# Fitting a minibinder to a Diadema lectin-like protein

On the hepatic lectin-like protein from Diadema lies a patch where a helix displays methionine, tyrosine and tryptophan side chains, bordered by small alanines, polar asparagines and acidic glutamates. A helical minibinder of 65 residues covers this surface, mainly with its third helix.

Target sequence: MCYLPCSQLVKPVSEMCPKMFVLSLLLLATTAYAEQCSLSESVGKLLQTCREVKDCPNGWVKNTESGSCYKLVKTKKTYSAAKSTCQQSDAQVVSLNTMEEYGFVWQYVYDQAKPYQQFWIGLKRVGGGWRWEDGTSMSLPSAAFWQKNEPNNSGGAENNVHMYSNSNANDVRGTNKYYFVCEKKILAA

Starting binder: WKEFWKRIEEAAKNGSSGMAELQSLRKEIEKEFEDGDDIDDDERFNLKTMLFKTVKLMVKIKKKQ

Predicted structure:
Amino acid sequence: MCYLPCSQLVKPVSEMCPKMFVLSLLLLATTAYAEQCSLSESVGKLLQTCREVKDCPNGWVKNTESGSCYKLVKTKKTYSAAKSTCQQSDAQVVSLNTMEEYGFVWQYVYDQAKPYQQFWIGLKRVGGGWRWEDGTSMSLPSAAFWQKNEPNNSGGAENNVHMYSNSNANDVRGTNKYYFVCEKKILAA
Amino acid sequence: WKEFWKRIEEAAKNGSSGMAELQSLRKEIEKEFEDGDDIDDDERFNLKTMLFKTVKLMVKIKKKQ
């Protein structure tokens, strides 16, 4: 019953932890049936939220291969503002760790934002190399990833990376404004 | 490049038997990026689309064990 349709599953936050859920049921057995209005609805939403965190929240798309949830934010922001926006959702600007993830995110943006839009990805210049927001090093095939003659560090201050929705990646100044993709893991390790 | 699409489609029909062709296609398409000094944005878009489709099919085959 407590794990059945949402109309029956309005319990406190403790219902997100199945072990404590049993104790709550014993205490609420008679009263919960009589006063299932807002309390029962709240538990149903909490249980649904737990399952959606595993499957991705509403408005986020799932990639099972990467184990991540993604959201395109269609508001042009500087890199730092985009990073802060992702962090408000417990996410980071997207990291592209494999060719499969790269293709997934690229297609997702292309389908959502028209081919000419540009978006931030979470690749940063660190020392003489490139690191993703998730701490990993850049590992994609360079010629397929970078725009021709990129990265060029034009002007000496191009430490962030955007993608053209119909082309490759380019290093640019973090003060430019683009759409961006946020990424968070489906399951915390 | 029409040849790449045809090969991708044919390899997709072969399931697990198509893996070796998909691996070859991936390498050939990646080489086009390396060798293509005069590839314009539309051509790069097509190559990227073919590359991603090839990789997606390879992943699908591996999921079937």

Every structure and effect here comes from computer predictions, not from measurement. Each mutant is built on the parent sequence, meaning the best design so far, and is compared with it. Substitutions are always in the binder.

## 1. E9D, R26M, E34K and R44K

Binder E9 has no steady contact, while R26 grazes target M99, E34 grazes A143, and R44 grazes A143 and N168. Is predicted binding preserved, improved or reduced?

Preserved, and the parent sequence stays. K44 rests on target A143 and hydrogen-bonds to the backbone of A143 and W146, but the other new residues make no lasting contact. Binder F45 loses target Y110, which may offset the added bonds.

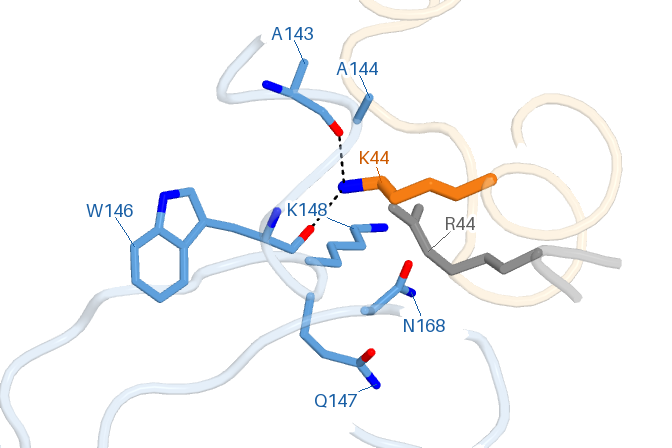
R44K near target A143 and W146, with the old side chain gray, the new one orange and target residues blue. Here and below, any dashes link polar atoms that lie close in one sampled model; the text goes by what most predictions agree on, which may be fewer bonds.

## 2. E30M, F45S, K48Q and L51M

Binder E30 brushes target P141, F45 lies against W106, Y110 and N166, and L51 touches M99. K48 lies along target Y102, W106 and N168, bonding to Y102, N168 and the S167 backbone. What do these substitutions do to the interaction?

They loosen it greatly in the prediction. M30 gains packing and M51 keeps it, but S45 hardly reaches the target. Q48 still bonds to target Y102 and N168, without lysine's packing. Uncovering the target's aromatic rings is a likely cost.

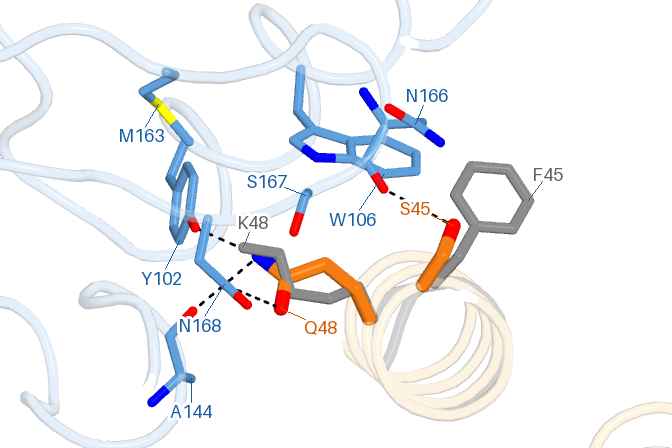
K48Q and F45S beside target Y102, W106, N166 and N168.

## 3. R44L, F45M, F52L and V59R

Binder R44 sits lightly by target A143, and F45 covers W106 and Y110. F52 nestles among target M99, Y102, G103 and W106, while V59 meets E65 and E100. True or false: mutant and parent sequence bind about equally?

False; predicted binding is far worse, with no reliable placement of the binder. Removing both central aromatic rings is a plausible cause, though no substitution is isolated.

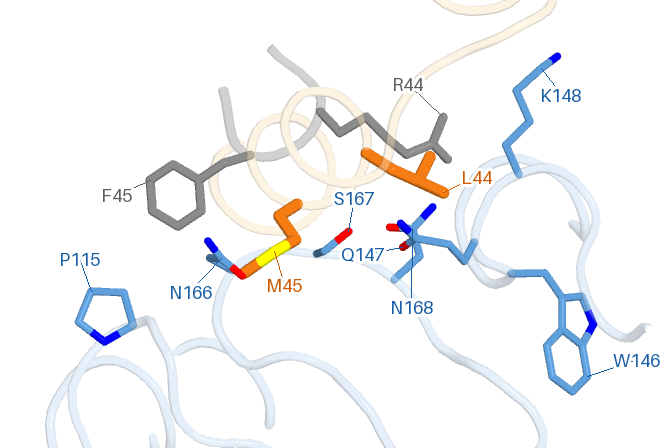
F45M and R44L, overlaid on the parent's pose, near target W146, N166 and N168.

## 4. E30D, E34P, D41S and F52R

Binder E30 and E34 skim target P141 and A143, and D41 skims Q147, N166 and S167. F52 sits over target G103. What is the predicted effect on binding?

Negative, and strongly so. No dependable complex emerges. Charged arginine probably suits the largely nonpolar site poorly, and proline may also disrupt the binder's second helix.

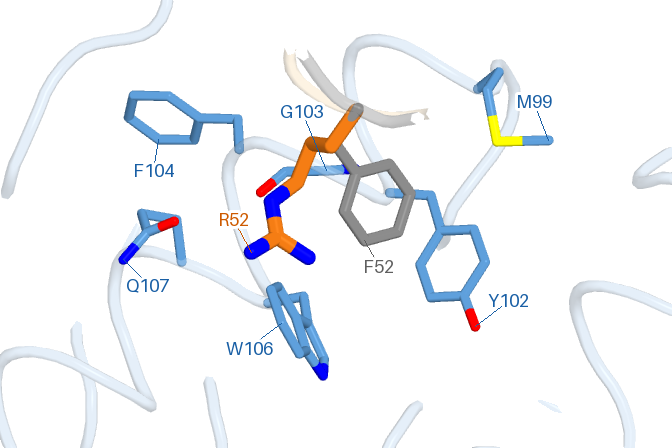
F52R, placed on the parent's pose, among target M99, Y102, G103 and W106.

## 5. R44K and V59K

Binder R44 just reaches target A143 and N168, and V59 leans on E65 and E100. Do the two lysines raise predicted binding?

They don't; they lower it. K44 repeats its earlier backbone bonds, and K59 forms a salt bridge with target E100 and a hydrogen bond to target N63. Since the first mutant tolerates R44K, V59K is the likelier cause. Exposed polar contacts compete with water and may not repay the loss of a compact valine.

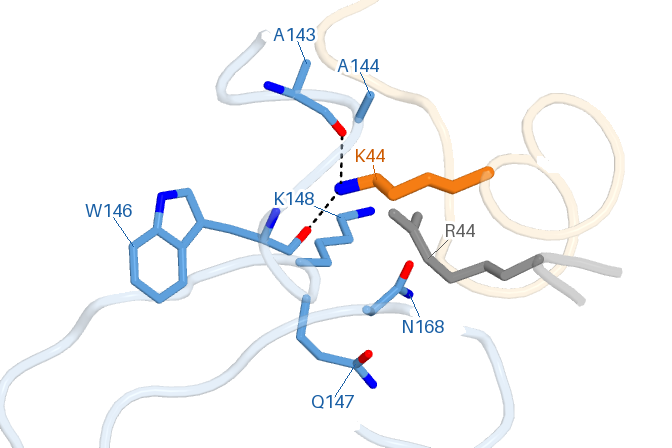
R44K beside target A143, A144 and W146.

## 6. R44V and F52R

Binder R44 is marginal near target A143, whereas F52 fills the space between target M99 and W106. What is the expected effect on binding?

It is expected to diminish sharply, and the binder finds no convincing position. A second large loss involving F52R, with different company, strengthens the suspicion against that arginine.

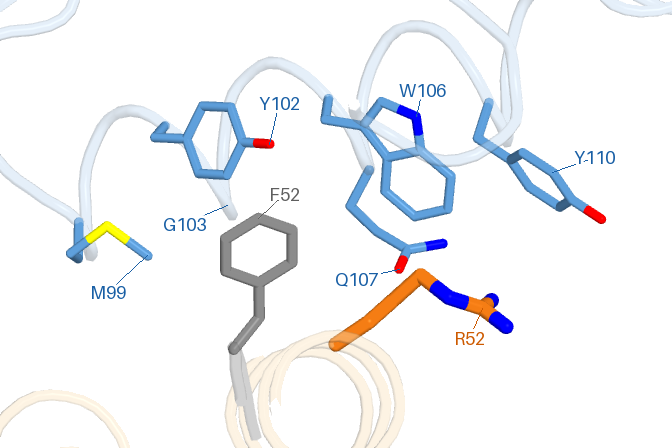
F52R with target M99, Y102, G103 and W106.

## 7. F33L and R44I

Binder F33 covers target A143 and A144, while R44 brushes A143 and N168. Is modelled binding preserved, improved or reduced?

Improved, and this becomes the parent sequence. L33 keeps target A144, I44 settles against N166, and binder D41 gains a hydrogen bond to N166. The smaller nonpolar side chains may let this edge seat better, though their contributions cannot be separated.

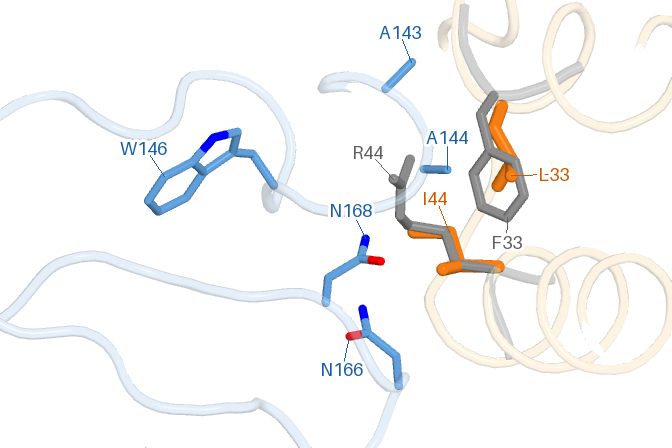
R44I and F33L near target A143, A144 and N166.

## 8. W1P and E34K

Binder W1 has no stable contact, and E34 now rests against target A143. What does this pair do to the interaction?

It tightens the predicted interaction, and both substitutions are carried forward. P1 stays free of the target and K34 touches the same alanine, so the contacts do not explain the gain.

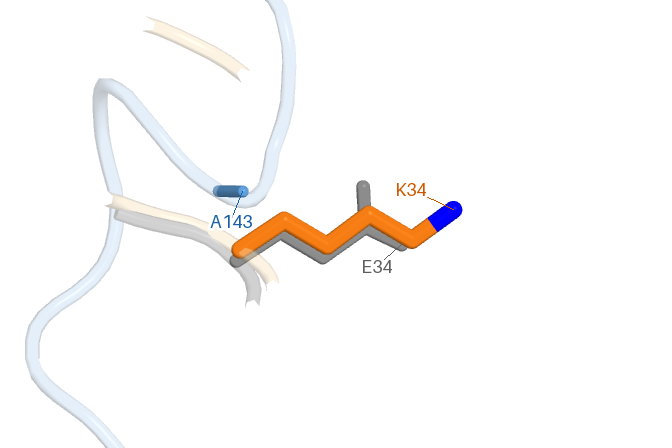
E34K next to target A143.

## 9. K13A, E30L, F45V and T49F

Binder K13 has no steady partner, E30 grazes target P141, F45 covers W106, Y110 and N166, and T49 scarcely reaches W106. True or false: this mutant binds about as well as the parent sequence?

False; it is predicted to bind better, and all four substitutions are kept. F49 spreads across target W106, Q107 and Y110, V45 retains the old ring's partners, and L30 meets P141. A13 stays uninvolved. Broader nonpolar coverage probably helps, but the credit belongs to the group.

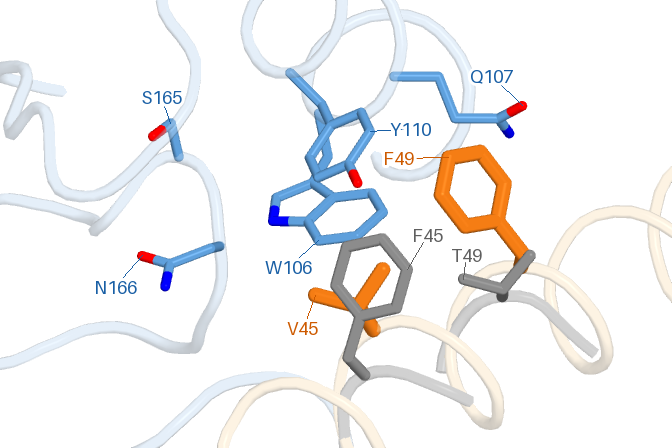
F45V and T49F against target W106, Q107, Y110 and N166.

## 10. R26Y, L33V, D41S and F52R

Binder R26 skims target M99 and P141, and D41 skims Y116, N166 and S167. L33 covers target A143 and A144, and F52 now reaches Q107 as well as its original site. What is the computed effect on binding?

Negative, by a wide margin. The binder docks differently: Y26, V33 and S41 hold no steady contact, and R52 only brushes target W106, N166 and S167. Loss of the F52 anchor again seems likely to matter.

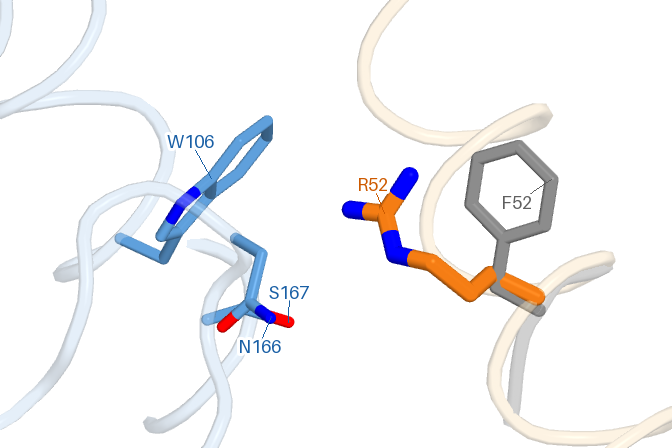
F52R near target W106, N166 and S167, with the old binder laid onto the new pose.

## 11. D42N and K63R

Binder D42 makes no lasting contact, while K63 lies against target E65 and forms a salt bridge with it. Do these substitutions raise predicted binding?

No, they lower it. R63 keeps the bridge without the packing, and N42 remains unengaged. Binder L30 and L33 also lose their contacts, suggesting a shift of the second helix.

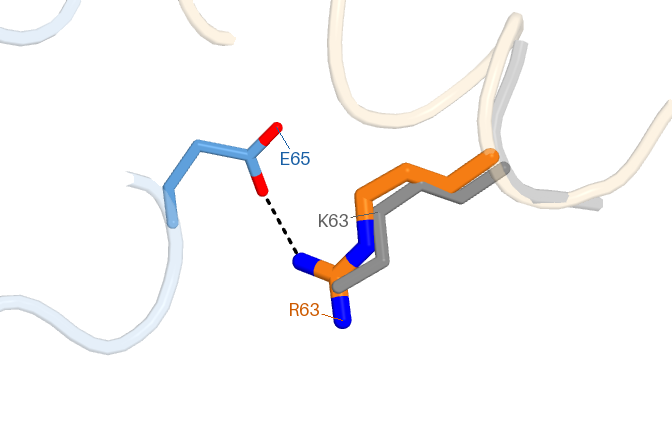
K63R beside target E65.

## 12. D41I and F49L

Binder D41 lightly touches target Y116, N166 and S167, and F49 spans W106, Q107 and Y110. What should we expect for binding?

It is expected to fall steeply, with no trustworthy bound arrangement. Leucine may not replace the broad aromatic face, though isoleucine at a polar edge could also contribute.

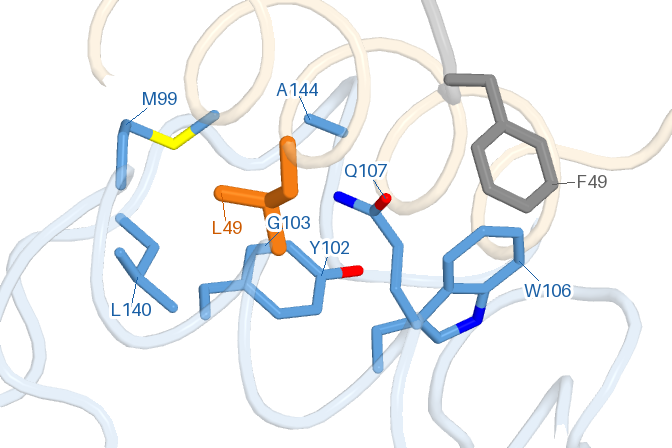
F49L, superposed on the parent's pose, near target Y102, W106 and Q107.

## 13. E3N, F4Y, S17D and I39L

None of these binder positions consistently touches the target. Is predicted binding preserved, improved or reduced?

Reduced. The replacements make no steady contacts either, yet binder L30 and L33 lose target P141, A143 and A144. An indirect effect on helix arrangement is possible, but local contacts offer no explanation.

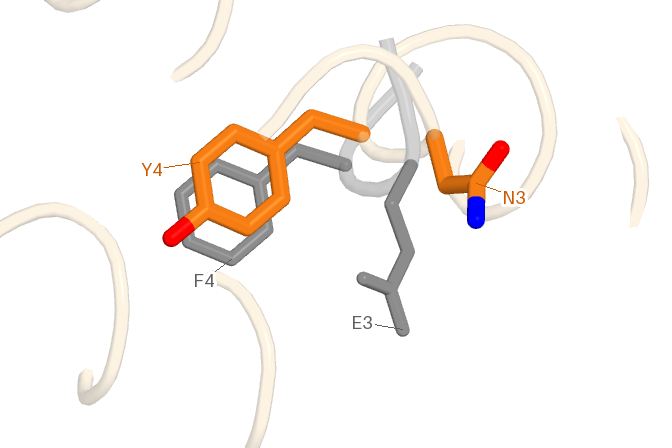
E3N and F4Y, with no target residue near enough to draw.

## 14. V45F and L51V

Binder V45 meets target W106, Y110 and N166, and L51 rests on M99. What happens to the interaction?

It loosens greatly in the model. V51 still reaches target M99, but F45 misses N166, binder K48 loses W106, and F49 loses Q107. Phenylalanine serves at position 45 in earlier designs, so it may now crowd F49. Alternatively, the shorter, less helix-friendly V51 may be responsible.

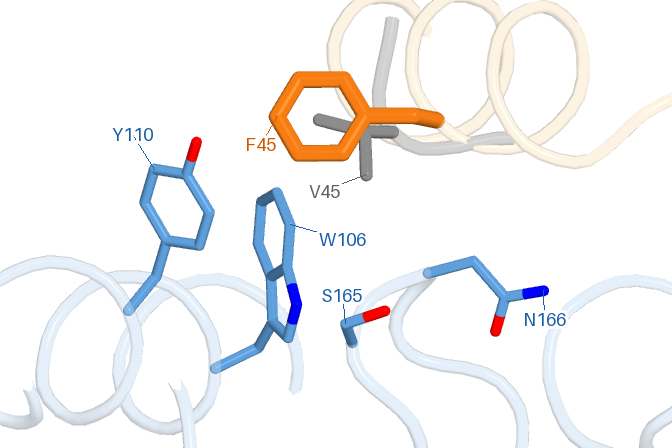
V45F beside target W106, Y110 and N166.

## 15. L33F and V45L

Binder L33 covers target A143 and A144, while V45 contacts W106, Y110 and N166. True or false: mutant and parent sequence bind about equally?

True, as predicted, so the parent sequence stays. Both replacements keep the same partners, suggesting that these nonpolar positions allow some variation in size.

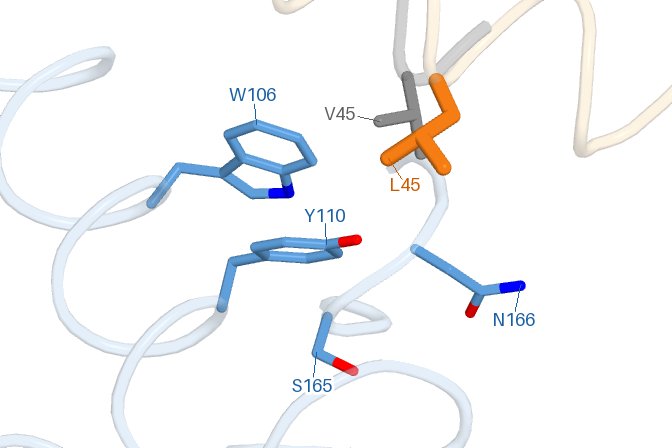
V45L against target W106, Y110 and N166.

## 16. L51V and F52I

Binder L51 and F52 share target M99, and F52 extends to Y102, G103, W106 and Q107. How is predicted binding affected?

Negatively, and severely, leaving no credible pose. Both replacements branch close to the backbone, which helices tend to disfavor, and isoleucine may fill the space over target G103 less well than a flat ring.

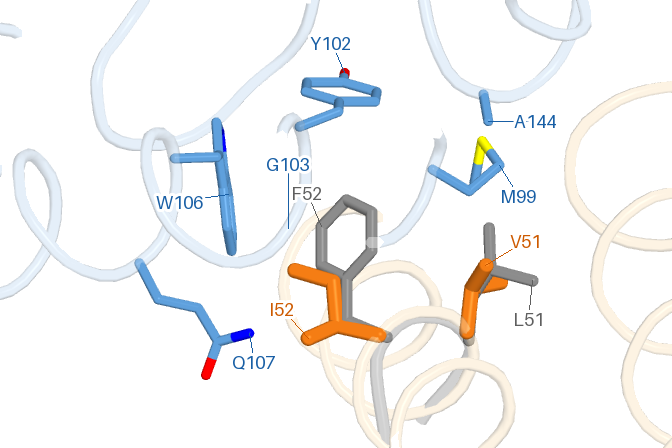
F52I and L51V, overlaid on the parent's pose, near target M99, G103 and W106.

## 17. D41N, K48F, V55L and V59L

Binder D41 grazes the edge around target N166. K48 lies on target W106 and bonds to Y102, N168 and the S167 backbone. V55 touches target M99 and E100, and V59 touches E65 and E100. Does this set raise predicted binding?

It doesn't; it lowers it drastically, and the binder's position becomes uncertain. Phenylalanine cannot supply lysine's hydrogen bonds, a plausible cause, although the larger leucines may also fit poorly.

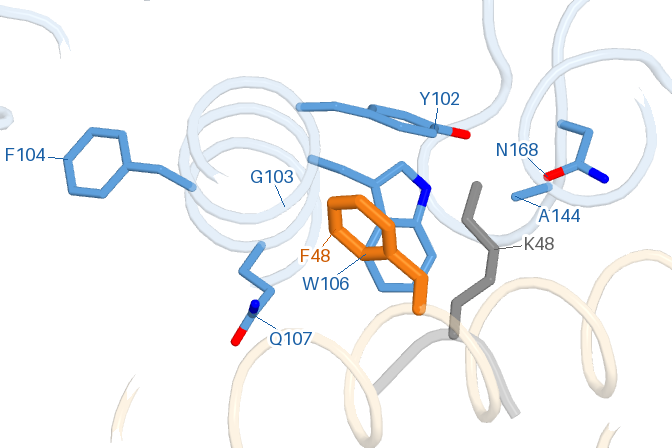
K48F, placed on the parent's pose, near target Y102, W106 and N168.

## What this target wants from a binder

The best design is mutant 9, predicted to bind far better than the start, with a confidently modelled interface. It carries W1P, K13A, E30L, F33L, E34K, R44I, F45V and T49F.

Final binder: PKEFWKRIEEAAANGSSGMAELQSLRKEILKELKDGDDIDDDEIVNLKFMLFKTVKLMVKIKKKQ

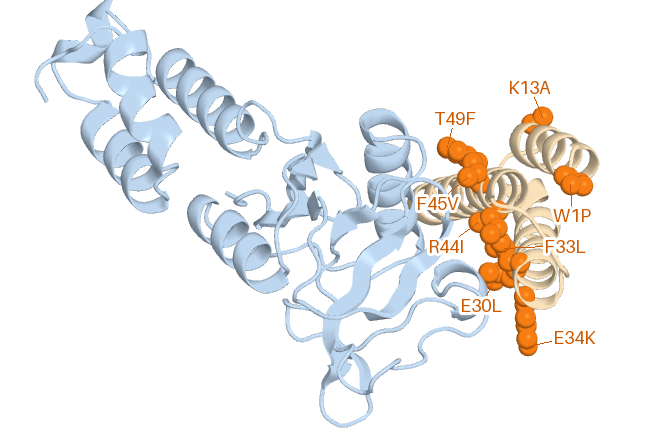
The final complex, with the target pale blue, the binder pale orange and side chains that differ from the start as orange spheres.

The predictions favor an aromatic core on the binder's third helix, with F52 over target G103 and F49 across target W106, Q107 and Y110. Beside them, binder K48 combines packing with hydrogen bonds to target Y102, S167 and N168. Valine or leucine suits position 45 alongside F49. Binder L51, V55 and V59 supply aliphatic packing from target M99 toward E65.

On the second helix, the favored design places L30 on target P141, and either leucine or phenylalanine fits position 33 over target A143 and A144. Salt bridges sit at the rim, joining binder D37 to target K148 and binder K63 to target E65.

Because substitutions come in groups, individual preferences remain inferences. The predictions disfavor sets that replace binder F52, F49 or K48, shorten L51 to valine, or put a long positive side chain at position 59. Overall, they favor preserving close nonpolar packing over adding exposed polar bonds.